Substitutions in a minibinder against an AsnC/Lrp ligand binding domain protein

The target was the transcription regulator AsnC/Lrp ligand binding domain-containing protein from Actinomycetota.

Target sequence: MINAIVLIDAEADLIPEAAQAVADVDGVSEVYSCAGDVDLIAIVKVRDHASIAEVITKHINRVRGVRSTTTHIAFQSYSSADVDAGFSIGE

Starting minibinder sequence: SRERRFHRRVIRLLAERGYPQKGDLHAIGLGYAFTVFSAEPGEKPRTAREYERRAARMAREFIDSPEERRLLRAMLDDIAALIAELDR

Predicted structure:
């Protein structure tokens, strides 16, 4: 699985609708609305890097209220849950 | 890491050549870079051609500007050249 983090600039009046529409896109696992300079953050999980471009271009960028996106390819995830799960198994 | 250094080189290339840092072209460019970079050396030419066909379909559907379409071609060519350089 390939992960991408997509930062989204959105129309203020449309943020709830845009967030849900982005979350409904196949390949999007989570969407967060945020305080600060970024309106939404989407977590994209797909099988290959070519699918990232299609999810973003064909779908996310076409959602009503989405003005622009910035794409970050994720190399590695780190989680305390992974460490805790390992210790819990041995405990 | 090898991937992180490659990513930095791609971002630098895009910035130096004036390619988009957001939107459709940026997403297509990054997808191309990592798809071809990650392929086995013998498979890179086929992988690049396959992606270029997909990119051309996306450009016909979503990229209306002739200038942006020219930028797309130029960007993919520049990324391919960078990958070839690094594979030497």
């Amino acid at each position: 699985m390939i992960n991408a983090i997509v930062l989204i600039d959105a129309e203020a009046d449309l943020i709830p609708e845009a967030a849900q529409a982005v979350a409904d896109v196949d390949g999007v696992s989570e969407v967060y609305s945020c305080a600060g300079d970024v309106d939404l953050i989407a977590i994209v999980k797909v099988r290959d890097h070519a699918s990232i471009a299609e999810v973003i271009t064909k779908h996310i960028n076409r959602v009503r209220g989405v003005r622009s996106t910035t794409t970050h390819i994720a190399f590695q995830s780190y989680s305390s849950a992974d460490v805790d799960a390992g210790f819990s198994i041995g405990e | 890491s090898r991937e992180r250094r490659f990513h930095r080189r791609v971002i630098r290339l895009l910035a130096e050549r004036g390619y988009p840092q957001k939107g459709d072209l940026h997403a297509i460019g990054l997808g191309y870079a990592f798809t071809v970079f990650s392929a086995e050396p013998g498979e890179k030419p086929r992988t690049a051609r396959e992606y270029e066909r997909r990119a051309a379909r996306m450009a016909r559907e979503f990229i209306d500007s002739p200038e942006e379409r020219r930028l797309l071609r130029a960007m993919l060519d520049d990324i391919a050249a960078l990958i070839a350089e690094l594979d030497r």

Nothing was measured at the bench, so every structure and every effect on binding here is a computed prediction.

The first design made the substitution F62D, and interaction with the target was predicted to be disfavoured. Binder Phe62, in helix 3, had rested against target Thr57, Lys58 and Arg62. An aspartate might seem a good partner for those basic residues, but the complex could no longer be modelled reliably. The starting sequence remained the current lead.

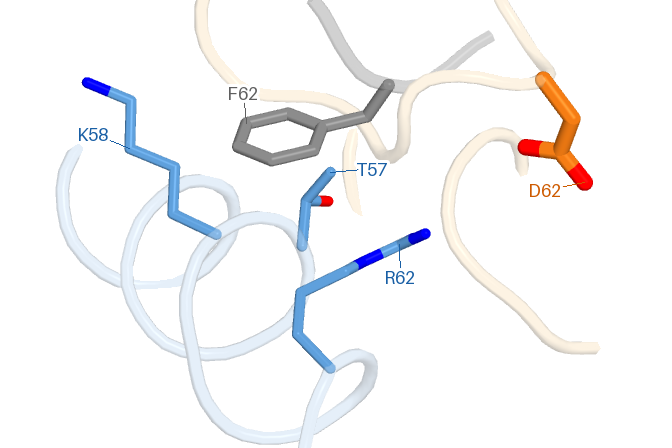
F62D overlaid on the earlier pose near target Thr57, Lys58 and Arg62, with the old side chain gray, the new one orange and target residues blue. Only one of the repeated predictions is pictured each time, with dashes for its possible hydrogen bonds; the text counts only contacts that most of the models share.

Next came H7L, and predicted binding moved upward. In helix 1, binder His7 had touched only target Phe75, whereas leucine reached Ile73 as well, probably suiting this greasy patch better than a polar ring. Binder His26 also gained contact with target Thr70, and binder Phe34 with target Ile2 and Ile52. This design became the current lead.

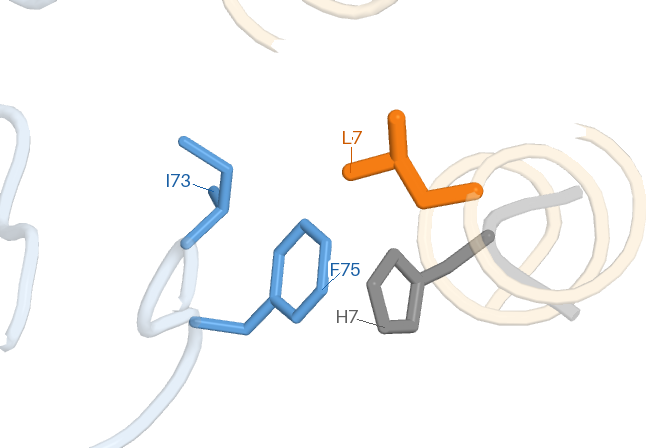
H7L beside target Ile73 and Phe75.

With F62N in place, modelled binding was about the same as for the current lead. Binder Phe62 had lain against target Lys58 and Arg62; asparagine kept the Lys58 contact and made a backbone hydrogen bond to Arg62, while binder His26 lost its packing with target Thr70 and Thr71. The aromatic ring seemed dispensable, but the substitution was not kept.

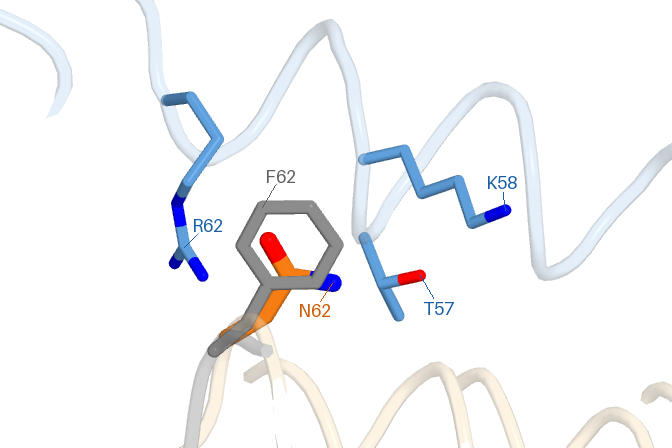
F62N beside target Thr57, Lys58 and Arg62.

F62D was then examined again, now alongside binder Leu7, and it greatly diminished predicted binding. Where phenylalanine had met target Lys58 and Arg62, aspartate left no dependable bound structure. Since the similarly sized asparagine was tolerated, the negative charge was the likely problem, although the basic target neighbours do not explain why.

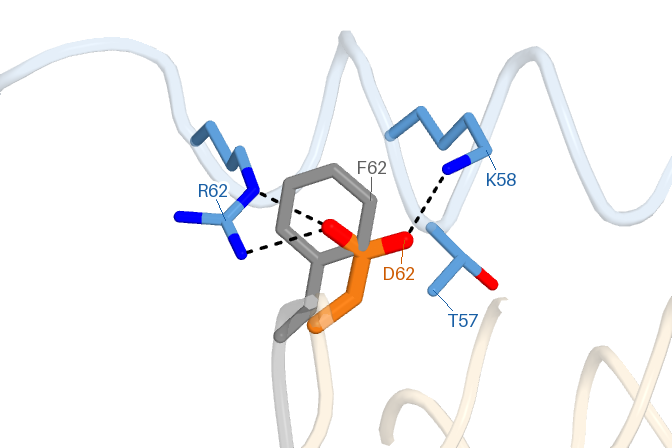
F62D with target Thr57, Lys58 and Arg62.

Under D24L, the computed interaction was strongly disfavoured. Binder Asp24, in helix 2, had packed against target Thr57, hydrogen bonded to Asn61 and formed a salt bridge with Arg62. Leucine's side chain can make neither polar interaction, which probably explains why the binder could not be placed with confidence.

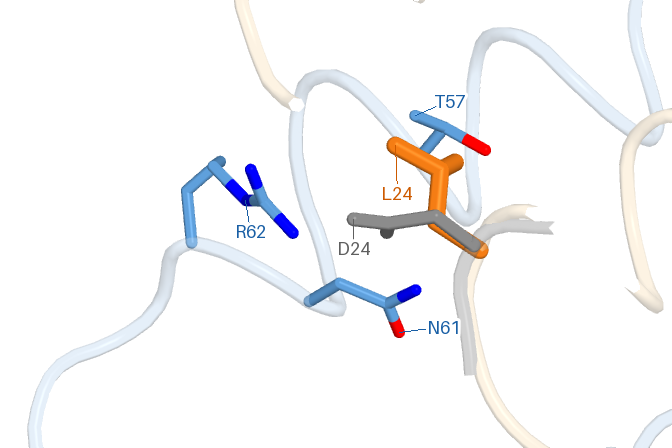
D24L overlaid on the earlier pose, with target Thr57, Asn61 and Arg62.

For R4E, I11S and M58L together, the predicted direction of binding was upward. Binder Glu4 lay against target Phe75 as arginine had, and binder position 11 had no lasting target contact before or after. Binder Met58 had packed against target Ala53, Glu54 and Thr57, while leucine only grazed Glu54, Thr57 and Lys58. Binder His26 also lost target Thr70. These contacts do not explain the gain, and no single substitution can be credited. All three were carried into the current lead.

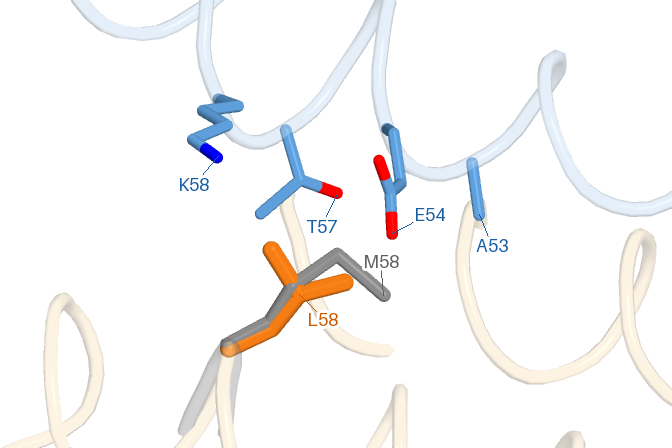
M58L beside target Ala53, Glu54, Thr57 and Lys58.

With A27V, binding was expected to be weaker than for the current lead. Binder Ala27, in helix 2, sat against target Ile56, and valine reached Thr71 too. Binder Lys22 picked up target Thr70, but binder Leu30 lost target Thr71. The branched side chain may have displaced its neighbour in an already snug space.

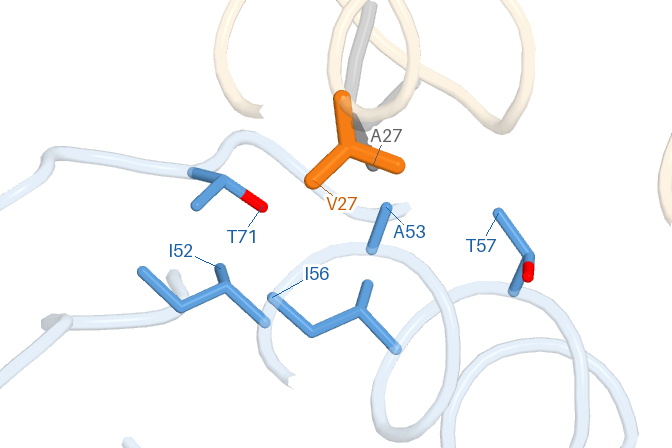
A27V among target Ile52, Ala53, Ile56, Thr57 and Thr71.

The next design tested G23S, which sharply diminished modelled binding. Binder Gly23, in the loop before helix 2, had made a backbone-to-backbone hydrogen bond with Thr69 on a target strand. Serine merely brushed that residue. Glycine allows backbone angles that other residues find costly, and the bond may have depended on that freedom.

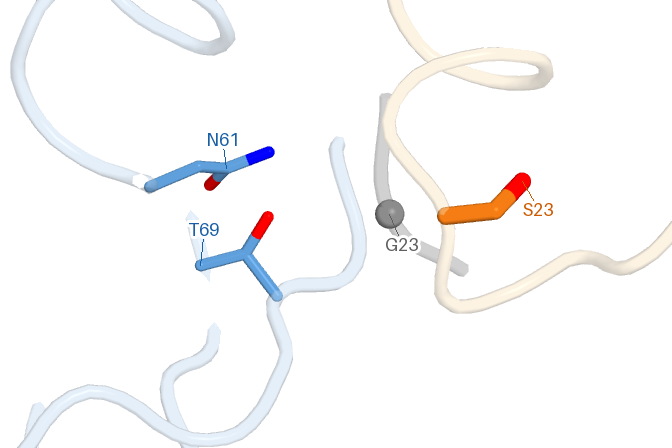
G23S beside target Asn61 and Thr69.

Under the combination of E4V, K22D and A27R, interaction was predicted to be heavily disfavoured. Binder Glu4 had contacted target Phe75, binder Lys22 had skimmed target Ser68, Thr69 and Thr70, and binder Ala27 had met target Ile56. No trustworthy complex emerged afterward. Crowding by arginine would fit the earlier valine result at position 27, but its effect was not isolated.

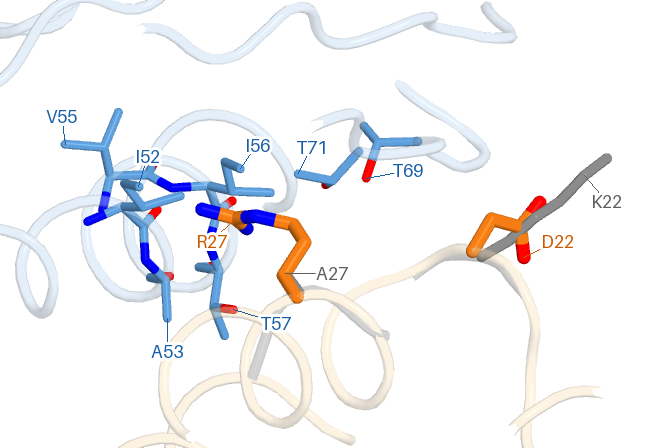
A27R and K22D overlaid on the earlier pose, with target residues including Ile56, Thr69 and Thr71.

For Q21L, predicted binding showed no real movement either way. Binder loop residue 21 made only glancing contact with target Thr70 as either glutamine or leucine, so the added hydrophobic surface presumably had little to bury against. The current lead kept Gln21.

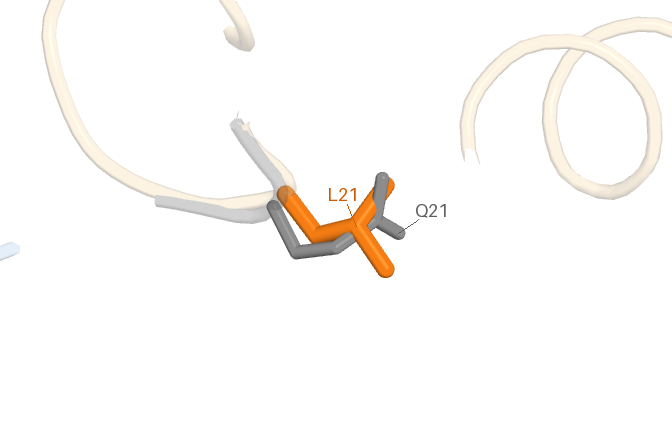
Q21L, with no target residue close enough to draw.

With D64Y in place, computed binding was far stronger than for the current lead. Binder Asp64, in the loop after helix 3, had no persistent target contact, and tyrosine only lightly touched target Arg62. Elsewhere, binder His26 regained packing against target Thr70 and gained a hydrogen bond to the backbone of Thr71. The benefit may therefore have been indirect, through better seating of the binder, since the local contact hardly accounts for it. This design became the current lead.

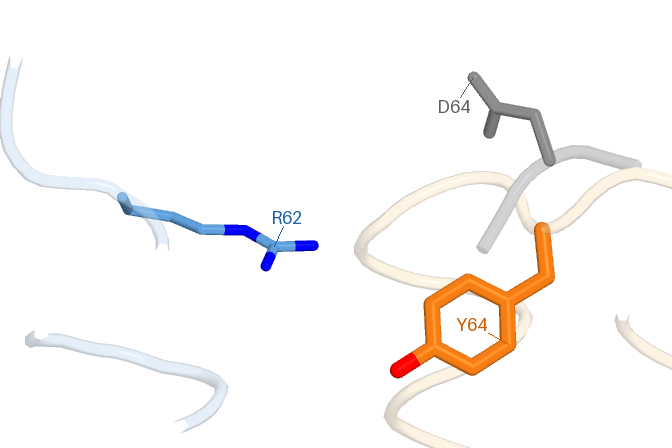
D64Y beside target Arg62.

H26Y, L58F and F62D were examined together, and predicted binding was greatly diminished. Binder His26 had engaged target Thr70 and Thr71, binder Leu58 had by now settled against target Thr57 and Lys58, and binder Phe62 had met target Lys58 and Arg62. The new design had no reliable placement. F62D had already been harmful alone, so little could be concluded about the other two.

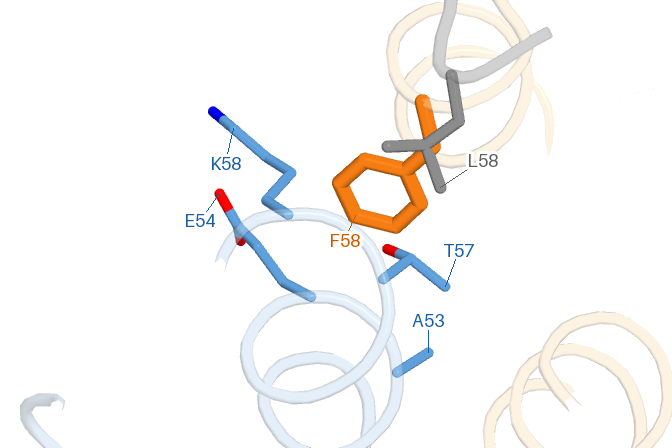
L58F beside target Ala53, Glu54, Thr57 and Lys58.

Under H26Y, A27V and F34L, the modelled interaction was strongly disfavoured. Binder Tyr26 lost histidine's hydrogen bond and scarcely reached target Thr71, while binder Val27 met target Ala53 and Thr71 besides Ile56. Binder Phe34 had spanned target Ile2, His49, Ile52, Ile73 and Phe75; leucine kept only His49 and Ile73, adding a backbone hydrogen bond to His49. Binder Leu30 also lost target Thr71, and binder Thr35 and Ser38 lost their packing with target His49. Helix 2 apparently fitted less well along its length, though the blame cannot be assigned to one substitution.

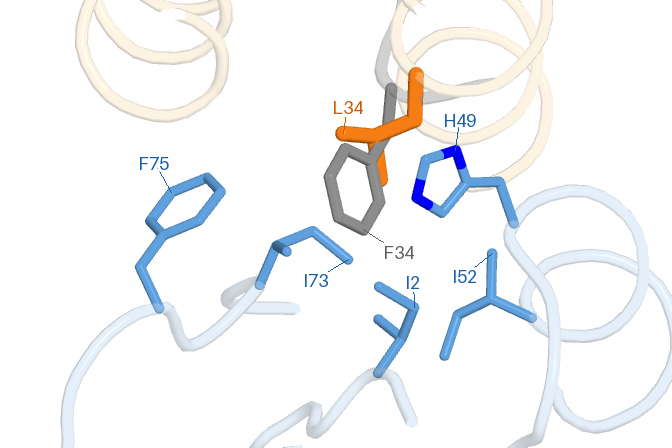
F34L among target Ile2, His49, Ile52, Ile73 and Phe75.

For L58D, predicted binding went steeply downward. Binder Leu58 had leaned on target Thr57 and Lys58, and with aspartate the bound arrangement became uncertain. Methionine and leucine had both served here, suggesting a need for nonpolar surface that a short, charged side chain could not supply. Repulsion from target Glu54 may have contributed.

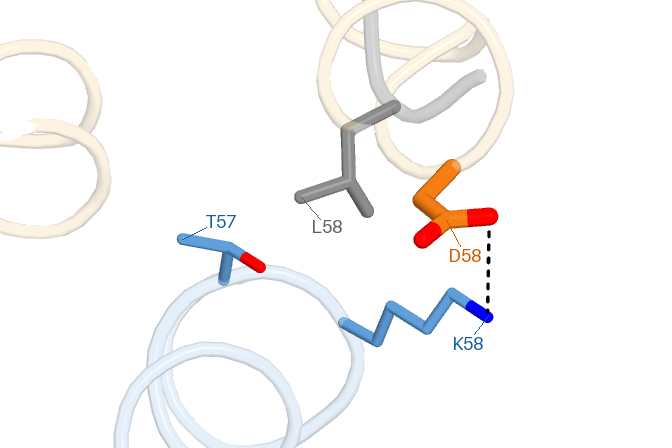
L58D beside target Thr57 and Lys58.

With Y51F, expected binding was far weaker than for the current lead. Binder Tyr51, in helix 3, had rested on target Ala50, and removing just its hydroxyl left no convincing complex. The contacts do not explain this, as the hydroxyl had shown no hydrogen bond to the target.

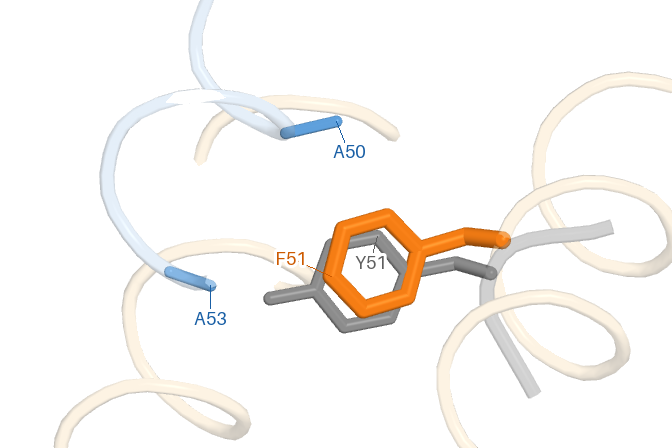
Y51F beside target Ala50 and Ala53.

Y51E was examined at the same position, and it greatly diminished computed binding. Glutamate replaced the ring that had covered target Ala50 with a flexible, charged group, and the binder's placement became unreliable. Taken with the phenylalanine result, this suggested that the whole tyrosine side chain mattered, possibly for the binder's own structure.

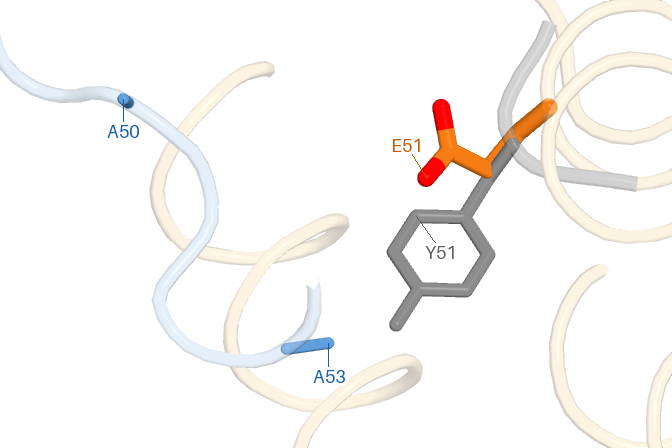
Y51E beside target Ala50 and Ala53.

Under E61V, interaction was predicted to be strongly disfavoured. Binder Glu61, in helix 3, had only grazed target Lys58, yet valine gave no credible bound structure. Lost charge attraction or valine's poorer fit to a helix could be responsible, but so light a contact does not settle the matter.

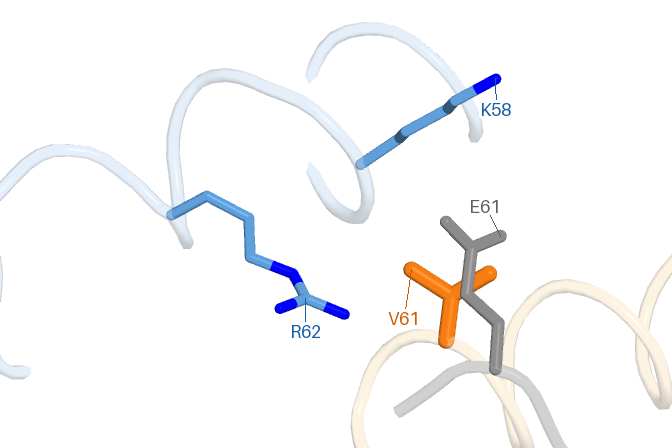
E61V beside target Lys58 and Arg62.

The best design overall carried R4E, H7L, I11S, M58L and D64Y. It had a confidently modelled interface and was predicted to bind far better than the start.

Final sequence: SREERFLRRVSRLLAERGYPQKGDLHAIGLGYAFTVFSAEPGEKPRTAREYERRAARLAREFIYSPEERRLLRAMLDDIAALIAELDR

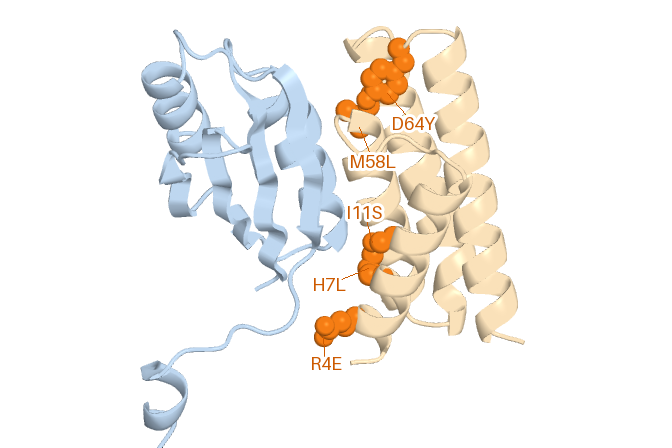
The final complex, with the target pale blue, the binder pale orange and side chains that differ from the start as orange spheres.

For this target, the predictions favoured nonpolar cover for the patch around Ile73 and Phe75. Leucine beat histidine at binder position 7, and binder Phe34 reached across to target Ile2, His49 and Ile52, although it was never changed alone. Along the target strand from Thr69 to Thr71, they favoured binder Gly23 with its backbone hydrogen bond, and the best design also set binder His26 and Leu30 against Thr71. Facing the target's helical surface, they preferred a small alanine at binder position 27 against Ile56, aspartate at 24 for Asn61 and Arg62, tyrosine at 51 over Ala50, and a nonpolar residue such as leucine at 58 beside Thr57 and Lys58. Binder position 62 accepted phenylalanine or asparagine, and tyrosine was much preferred to aspartate at 64.

The predictions argued against aspartate at binder positions 58 and 62, despite the basic target residues nearby, and against added bulk at 23 or 27 or a hydrophobic replacement for Asp24. They also favoured keeping binder Tyr51 and Glu61, whose modest contacts gave little warning of how much their replacement would cost.